Mutational analysis of a nanobody designed against a CdiI immunity protein domain

The starting design is a nanobody of 119 residues that sets all three of its binding loops against helices and adjoining loops of a CdiI immunity protein domain-containing protein from Nocardioides. Every structure and binding outcome described here comes from computation, not measurement.

Target sequence: METRALRHFMGAYLHQDFDLVGSVEDNLALFVRQSPALAAALSDEVADLLAHPFTDGELERLLDEMGCEASPPVGKTYRDWLTQIADRVRRTTA

Starting design: QVQLVESGGGLVQAGGSLRLSCAASGSISSLNSMGWYRQAPGKQRELVATIIYGVVIVYADSVKGRFTISRDNAKNTVYLQMNSLKPEDTAVYYCRHRNYYPGGSDDYWGQGTQVTVSS

Predicted complex (target, then binder):
Amino acid sequence: METRALRHFMGAYLHQDFDLVGSVEDNLALFVRQSPALAAALSDEVADLLAHPFTDGELERLLDEMGCEASPPVGKTYRDWLTQIADRVRRTTA
Amino acid sequence: QVQLVESGGGLVQAGGSLRLSCAASGSISSLNSMGWYRQAPGKQRELVATIIYGVVIVYADSVKGRFTISRDNAKNTVYLQMNSLKPEDTAVYYCRHRNYYPGGSDDYWGQGTQVTVSS
């Protein structure tokens, strides 16, 4: 399972200070602008990750291990949140 | 490792100006931030200004319009031009450099430089 793009986004963009840039969506847009080839791989990596029957708690721990300091919005699961991120990347890199 | 060299603090009268500089050397990642935080006696350290990824500039509301952050990327040096200084700007100013990596980040702080604004 390839996670290079996912680790890069989570650790280098959704770090402790990510909210100084703005929302998660603002950080994603910046990632796409700065590393378009790597960002283009993100949606496929998320799809591969979500094909596993990980619980939401397991997904949280995996993203935390990658350096993610952001959380899903209230009421969203990690699975829903990652799906939303992948969908947004597809729209901006298509 | 990253080494930070700060300069430019001092004593100035209200309305005056100072320019701080901070040079980073060592293992500088392509994705990094550099900027300035300050801490007044009895207060928590607070953001003043930072440049994130060399392109995103953020200021605290209290300094907008008076302070200007800039960066010379070739020298990995960040500057803070502080104009129209007020006694409330009195604090120790700390340079902060942060490298961002897949899976985490490294955080570096300068020793701090005193800025004192007298009325």

Numbering is sequential along each chain and follows no antibody scheme. In CDR1, L31 rests on target H8 and Y13. In CDR2, I52 covers target L20 and V21, V58 also meets L20, and Y53 lies against target Y13 and L30 while hydrogen bonding to H15 and the backbone of A12. In CDR3, R96 and R98 form salt bridges with target D17, Y100 contacts target A12 and H15, P102 meets target R7 and H8, and G103 shares a backbone hydrogen bond with target M66. Each mutant is made from, and compared with, the best binder so far, called the current lead.

The first mutant changes V to T at position 56, where the valine grazes target V21 and L30. The mutation is predicted to loosen the binder's hold. No reliable pose emerges, but a hydroxyl may be poorly suited to these nonpolar neighbours.

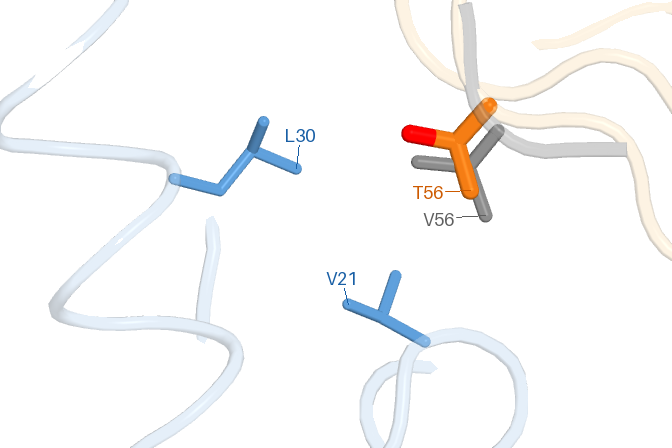
V to T at position 56 near target V21 and L30, with the old side chain gray, the new one orange and target residues blue. The close-ups each come from a single predicted structure, whose polar contacts are dashed; the text counts only contacts that most of the models share.

The next mutant combines L to I at position 31, I to T at 57, Y to L at 101 and D to E at 106. L31 rests on target H8 and Y13, Y101 brushes target G11 and A12, and the other two make no lasting contact. Our model suggests that the combination hinders recognition. Its placement is uncertain, and no single mutation can be blamed.

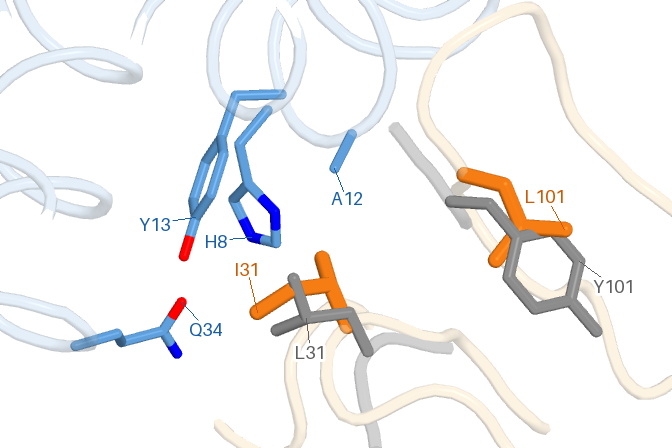
L to I at position 31 and Y to L at 101, with target H8, A12, Y13 and Q34.

G to M at position 54 adds a side chain where the glycine has no stable contact. The prediction classes it as affinity-reducing. Without a dependable pose, the contacts offer no explanation.

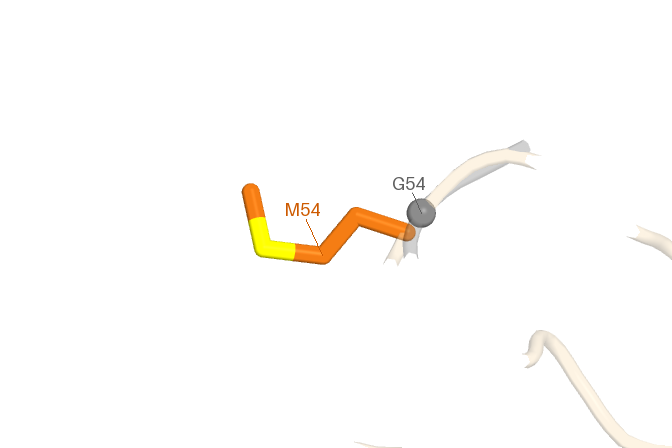
G to M at position 54, with no target residue near enough to draw.

R to H at position 96 replaces an arginine paired with target D17. This variant is predicted to be the stronger binder and becomes the current lead. The histidine makes no steady contact, but binder Y100 now lies against D17 and binder S105 hydrogen bonds to target Q16. Removing the long arginine may let CDR3 settle better on this target loop.

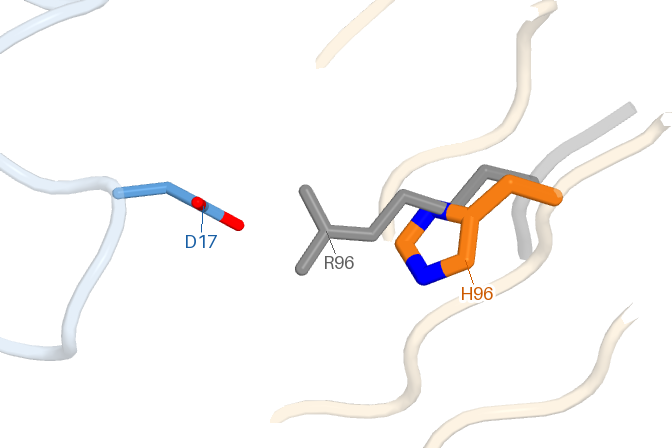
R to H at position 96, with target D17.

Another mutant changes L to D at position 31, Y to Q at 100, G to Q at 104 and S to Y at 105. L31 contacts target H8 and Y13, while Y100 covers target A12 and H15 and hydrogen bonds to D17. G104 skims target G11, M66 and G67, and S105 bonds to target Q16. The modelled hold is far looser, with no clear pose. Losing both the leucine and the aromatic ring plausibly removes useful packing.

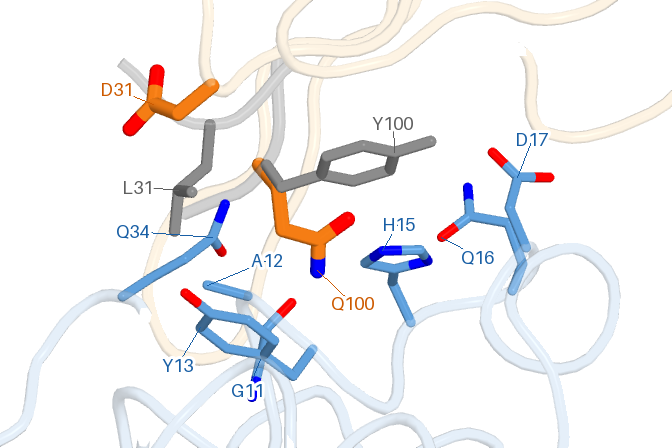
Y to Q at position 100 and L to D at 31, overlaid on the earlier pose near target A12, Y13, H15 and D17.

I to L at position 52, Y to P at 53, V to T at 56 and H back to R at 96 come together. I52 covers target L20 and V21, Y53 engages target A12, Y13, H15 and L30, V56 grazes target V21 and L30, and H96 has no steady partner. Our model suggests that the set enhances recognition, and all four are carried forward.

The pose shifts. L52 now meets target H15 and L20, P53 meets target A12 and H15, and T56 touches target L30 and hydrogen bonds to Q34. R96 only brushes target D17. Binder L31 trades target Y13 for G11 and A12, Y100 trades target A12 for Q16, and R98 loses its packing on Q16. Since threonine at 56 is unfavorable alone, its effect probably depends on the new pose or is outweighed by the other mutations.

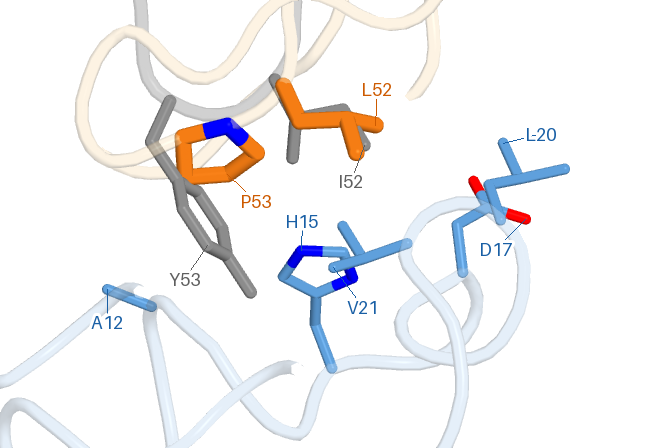
Y to P at position 53 and I to L at 52, with the old binder overlaid on the new pose near target A12, H15 and L20.

L to I at position 52 is paired with G to A at 103. The leucine spans target H15 and L20, and the glycine lightly touches target D64 and E69. The pair is computed to be strongly affinity-reducing. I52 keeps only H15, A103 has no stable contact, and binder G104 loses a backbone hydrogen bond to target Q16. Either isoleucine's different branching or a less flexible CDR3 could be responsible.

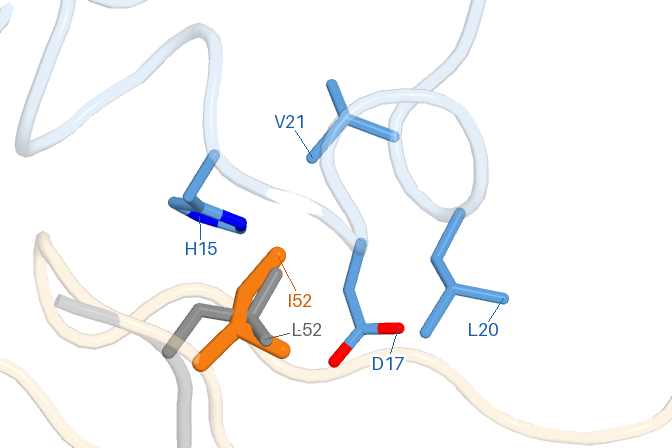
L to I at position 52, with target H15, D17, L20 and V21.

G to M at position 54 is tried again, with the glycine now just reaching target Y13 and Q34. The variant is expected to be the stronger binder and becomes the current lead. The methionine lies across target H8, A12 and Y13, and its backbone hydrogen bonds to Q34. The shifted pose apparently offers this flexible, nonpolar side chain a surface that was previously out of reach.

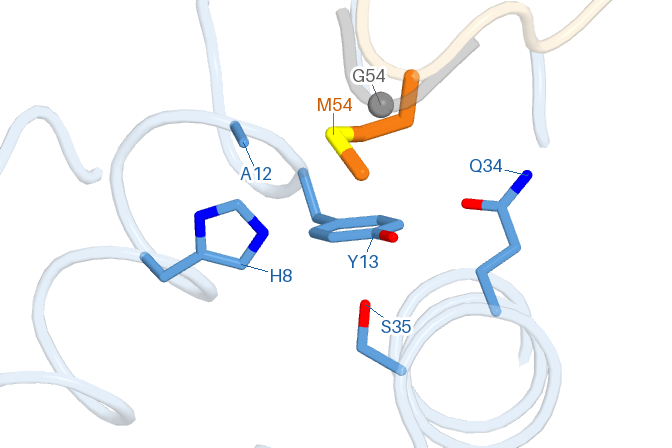
G to M at position 54, with target H8, A12, Y13 and Q34.

T to I at position 56 and S to G at 105 alter residues resting on target L30 and Q16, respectively. They tighten the predicted hold, and both are kept. I56 contacts target Y13 as well as L30, while G105 scarcely reaches Q16. Added hydrophobic packing is a likely reason, although the two mutations are not separated.

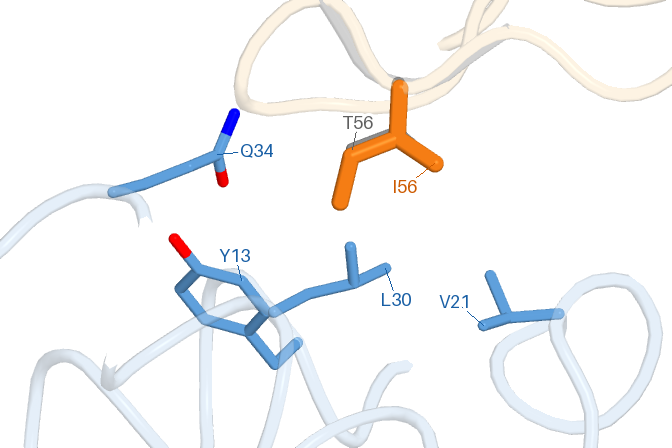
T to I at position 56, with target Y13, V21, L30 and Q34.

P to Y at position 53 restores the original residue where the proline sits against target H15. Our model suggests that this greatly hinders recognition, and it finds no trustworthy pose. The remodelled CDR2 may depend on proline's compact ring or its constrained backbone.

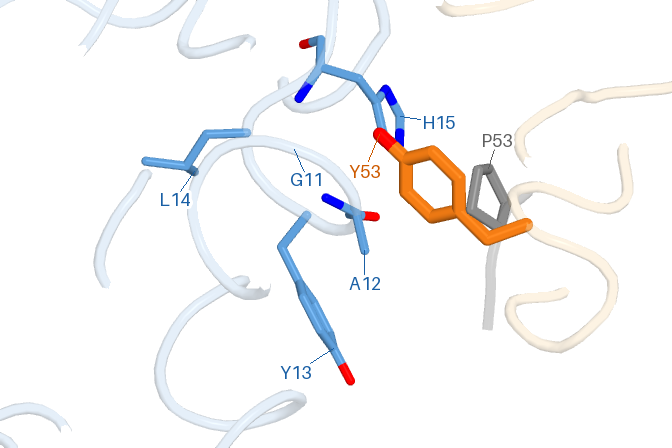
P to Y at position 53, overlaid on the earlier pose near target A12, Y13 and H15.

P to L at position 53 is combined with R to Q at 98. The proline contacts target H15, and the arginine lies along target Q16 and forms a salt bridge with D17. The predicted classification is strongly affinity-reducing. The pose is unresolved, but losing the loop constraint and losing the charge pair could each contribute.

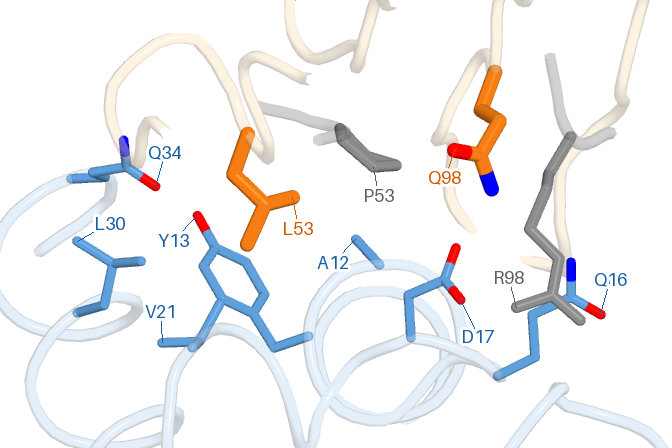
P to L at position 53 and R to Q at 98, with target A12, Y13, Q16 and D17.

A further mutant changes P to F at position 53, M to G at 54, I to K at 56 and G to S at 105. The three CDR2 residues together contact target H8, A12, Y13, H15, L30 and Q34, and G105 grazes target Q16. The variant is predicted to be a much weaker binder and cannot be placed reliably. It probably dismantles the nonpolar face of CDR2.

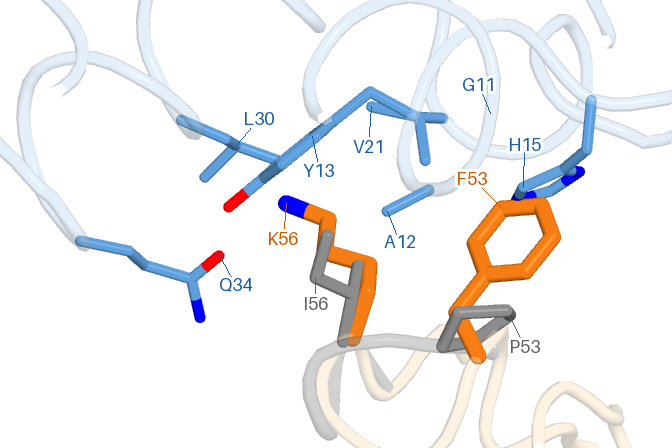
P to F at position 53 and I to K at 56, overlaid on the earlier pose near target Y13, H15 and L30.

L to V at position 31 and P to D at 53 replace a leucine on target G11 and A12 and the proline on target H15. The computed hold is far looser. V31 retains only A12, D53 skims target H8 and A12, and the unchanged binder M54 loses its packing on H8, A12 and Y13. The disturbance thus seems to spread beyond the mutated sites.

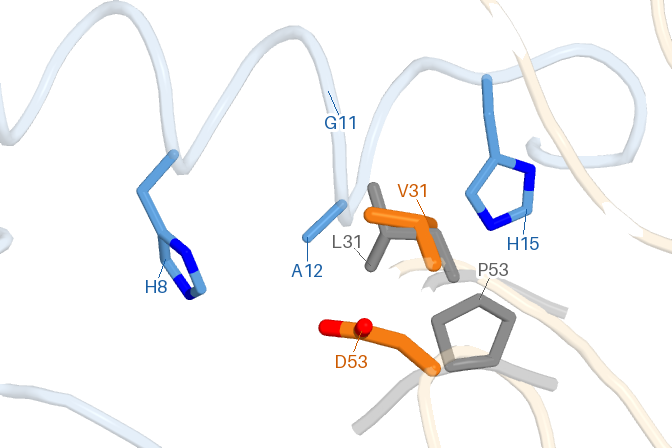
L to V at position 31 and P to D at 53, with target H8, G11, A12 and H15.

The next mutant carries L to K at position 31, S to R at 33, L to W at 52 and I to E at 56. L31 meets target G11 and A12, S33 brushes target D17, L52 spans target H15 and L20, and I56 covers target Y13 and L30. Our model suggests that recognition is severely hindered, and no pose is convincing. Charges at nonpolar contacts and the bulk of tryptophan are both plausible causes.

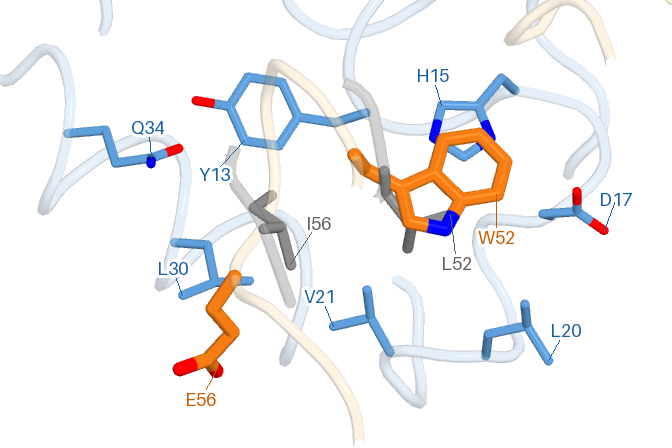
L to W at position 52 and I to E at 56, overlaid on the earlier pose near target Y13, H15, L20 and L30.

L to I at position 52 is joined by Y to L at 100. L52 contacts target H15 and L20, while Y100 lies along target H15, Q16 and D17, hydrogen bonding to the last. The pair is modelled as strongly affinity-reducing. I52 makes only glancing contacts, and L100 keeps H15 and Q16 but loses D17. Binder L31 and R98 also lose packing, which suggests a general loosening of the interface.

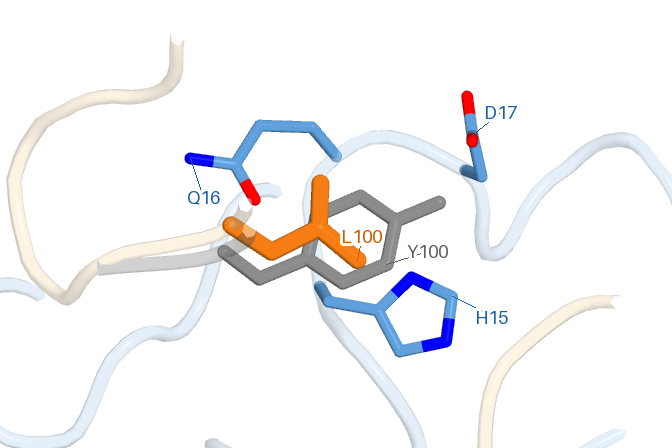
Y to L at position 100, with target H15, Q16 and D17.

L to I at position 52 next accompanies G to S at 105, changing the leucine on target H15 and L20 and the glycine near target Q16. The variant is expected to bind much more weakly. S105 rests on Q16, while I52 keeps only H15. Because earlier leads accommodate the serine, the lost L20 contact is the likelier cause.

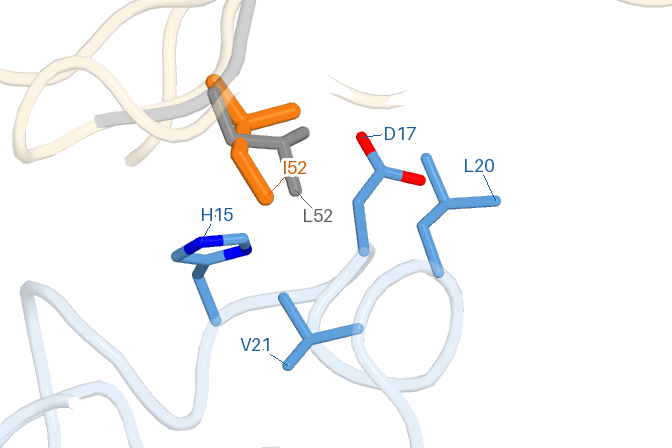
L to I at position 52, beside target H15, D17, L20 and V21.

L to I at position 52 with M to G at 54 alters that same leucine and the methionine covering target H8, A12 and Y13. The predicted hold is far looser. I52 again lacks target L20, and G54 retains only the backbone bond to target Q34. New contacts of binder P53 with target A12 and binder I56 with target V21 apparently cannot compensate.

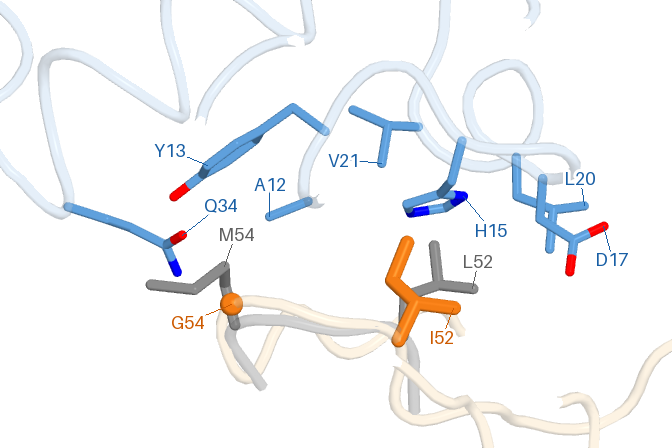
M to G at position 54 and L to I at 52, with target A12, Y13, H15 and L20.

Y to G at position 100 removes the ring lying along target H15, Q16 and D17, together with its hydrogen bond. Our model suggests that this greatly hinders recognition. G100 only grazes Q16, and binder P102 leaves target E65. Although binder L52, P53 and N99 gain contacts with target D17, A12 and Q16, respectively, the tyrosine appears necessary to anchor CDR3.

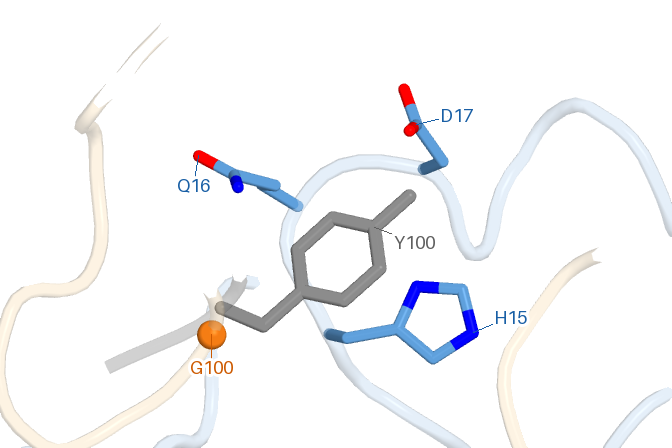
Y to G at position 100, with target H15, Q16 and D17.

M to G at position 54, made alone, removes the side chain on target H8, A12 and Y13. It is computed to be affinity-reducing. The backbone bond to target Q34 survives and binder P53 gains target A12, so the methionine's value probably lies in its packing. The loss is smaller than with isoleucine also at 52, implying that the latter carries its own cost.

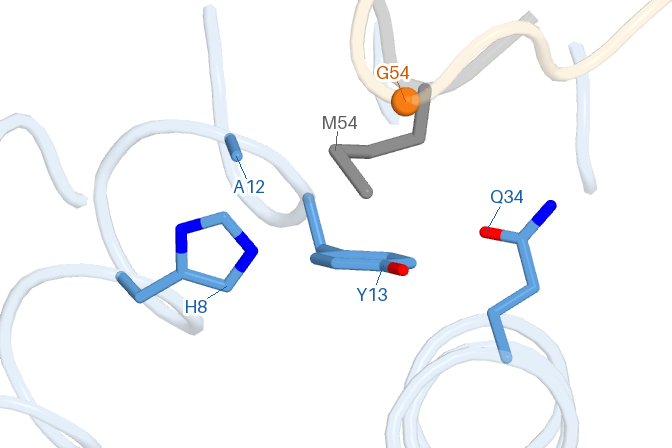
M to G at position 54, with target H8, A12, Y13 and Q34.

The best design overall differs from the start by I to L at position 52, Y to P at 53, G to M at 54, V to I at 56 and S to G at 105. It is predicted to bind far better than the starting design, and its interface is modelled with confidence.

Final design: QVQLVESGGGLVQAGGSLRLSCAASGSISSLNSMGWYRQAPGKQRELVATILPMVIIVYADSVKGRFTISRDNAKNTVYLQMNSLKPEDTAVYYCRHRNYYPGGGDDYWGQGTQVTVSS

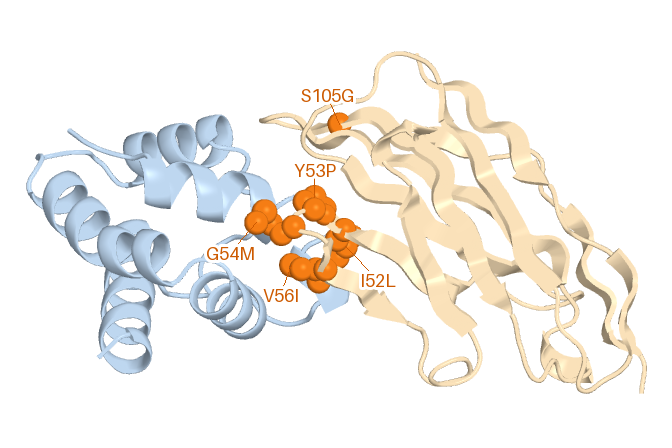
The final complex, with the target pale blue, the binder pale orange and side chains that differ from the start as orange spheres.

Against this target, the predictions favor a nonpolar CDR2 face. It has leucine at 52 on target H15 and L20, proline at 53 on H15, methionine at 54 across H8, A12 and Y13, isoleucine at 56 on Y13 and L30, and valine at 58 on L20. Leucine at 31 extends this face onto target G11 and A12. In CDR3 they favor tyrosine at 100, which both packs and hydrogen bonds along the target loop from H15 to D17. Arginine at 98 pairs with target D17 and proline at 102 rests on target E65 and G67, although neither is tested alone. In this pose, the predictions argue against isoleucine at 52, replacing proline at 53, and stripping the side chain from 54 or 100. Charges at 31 and 56 also look unfavorable, though that evidence comes only from combined mutations.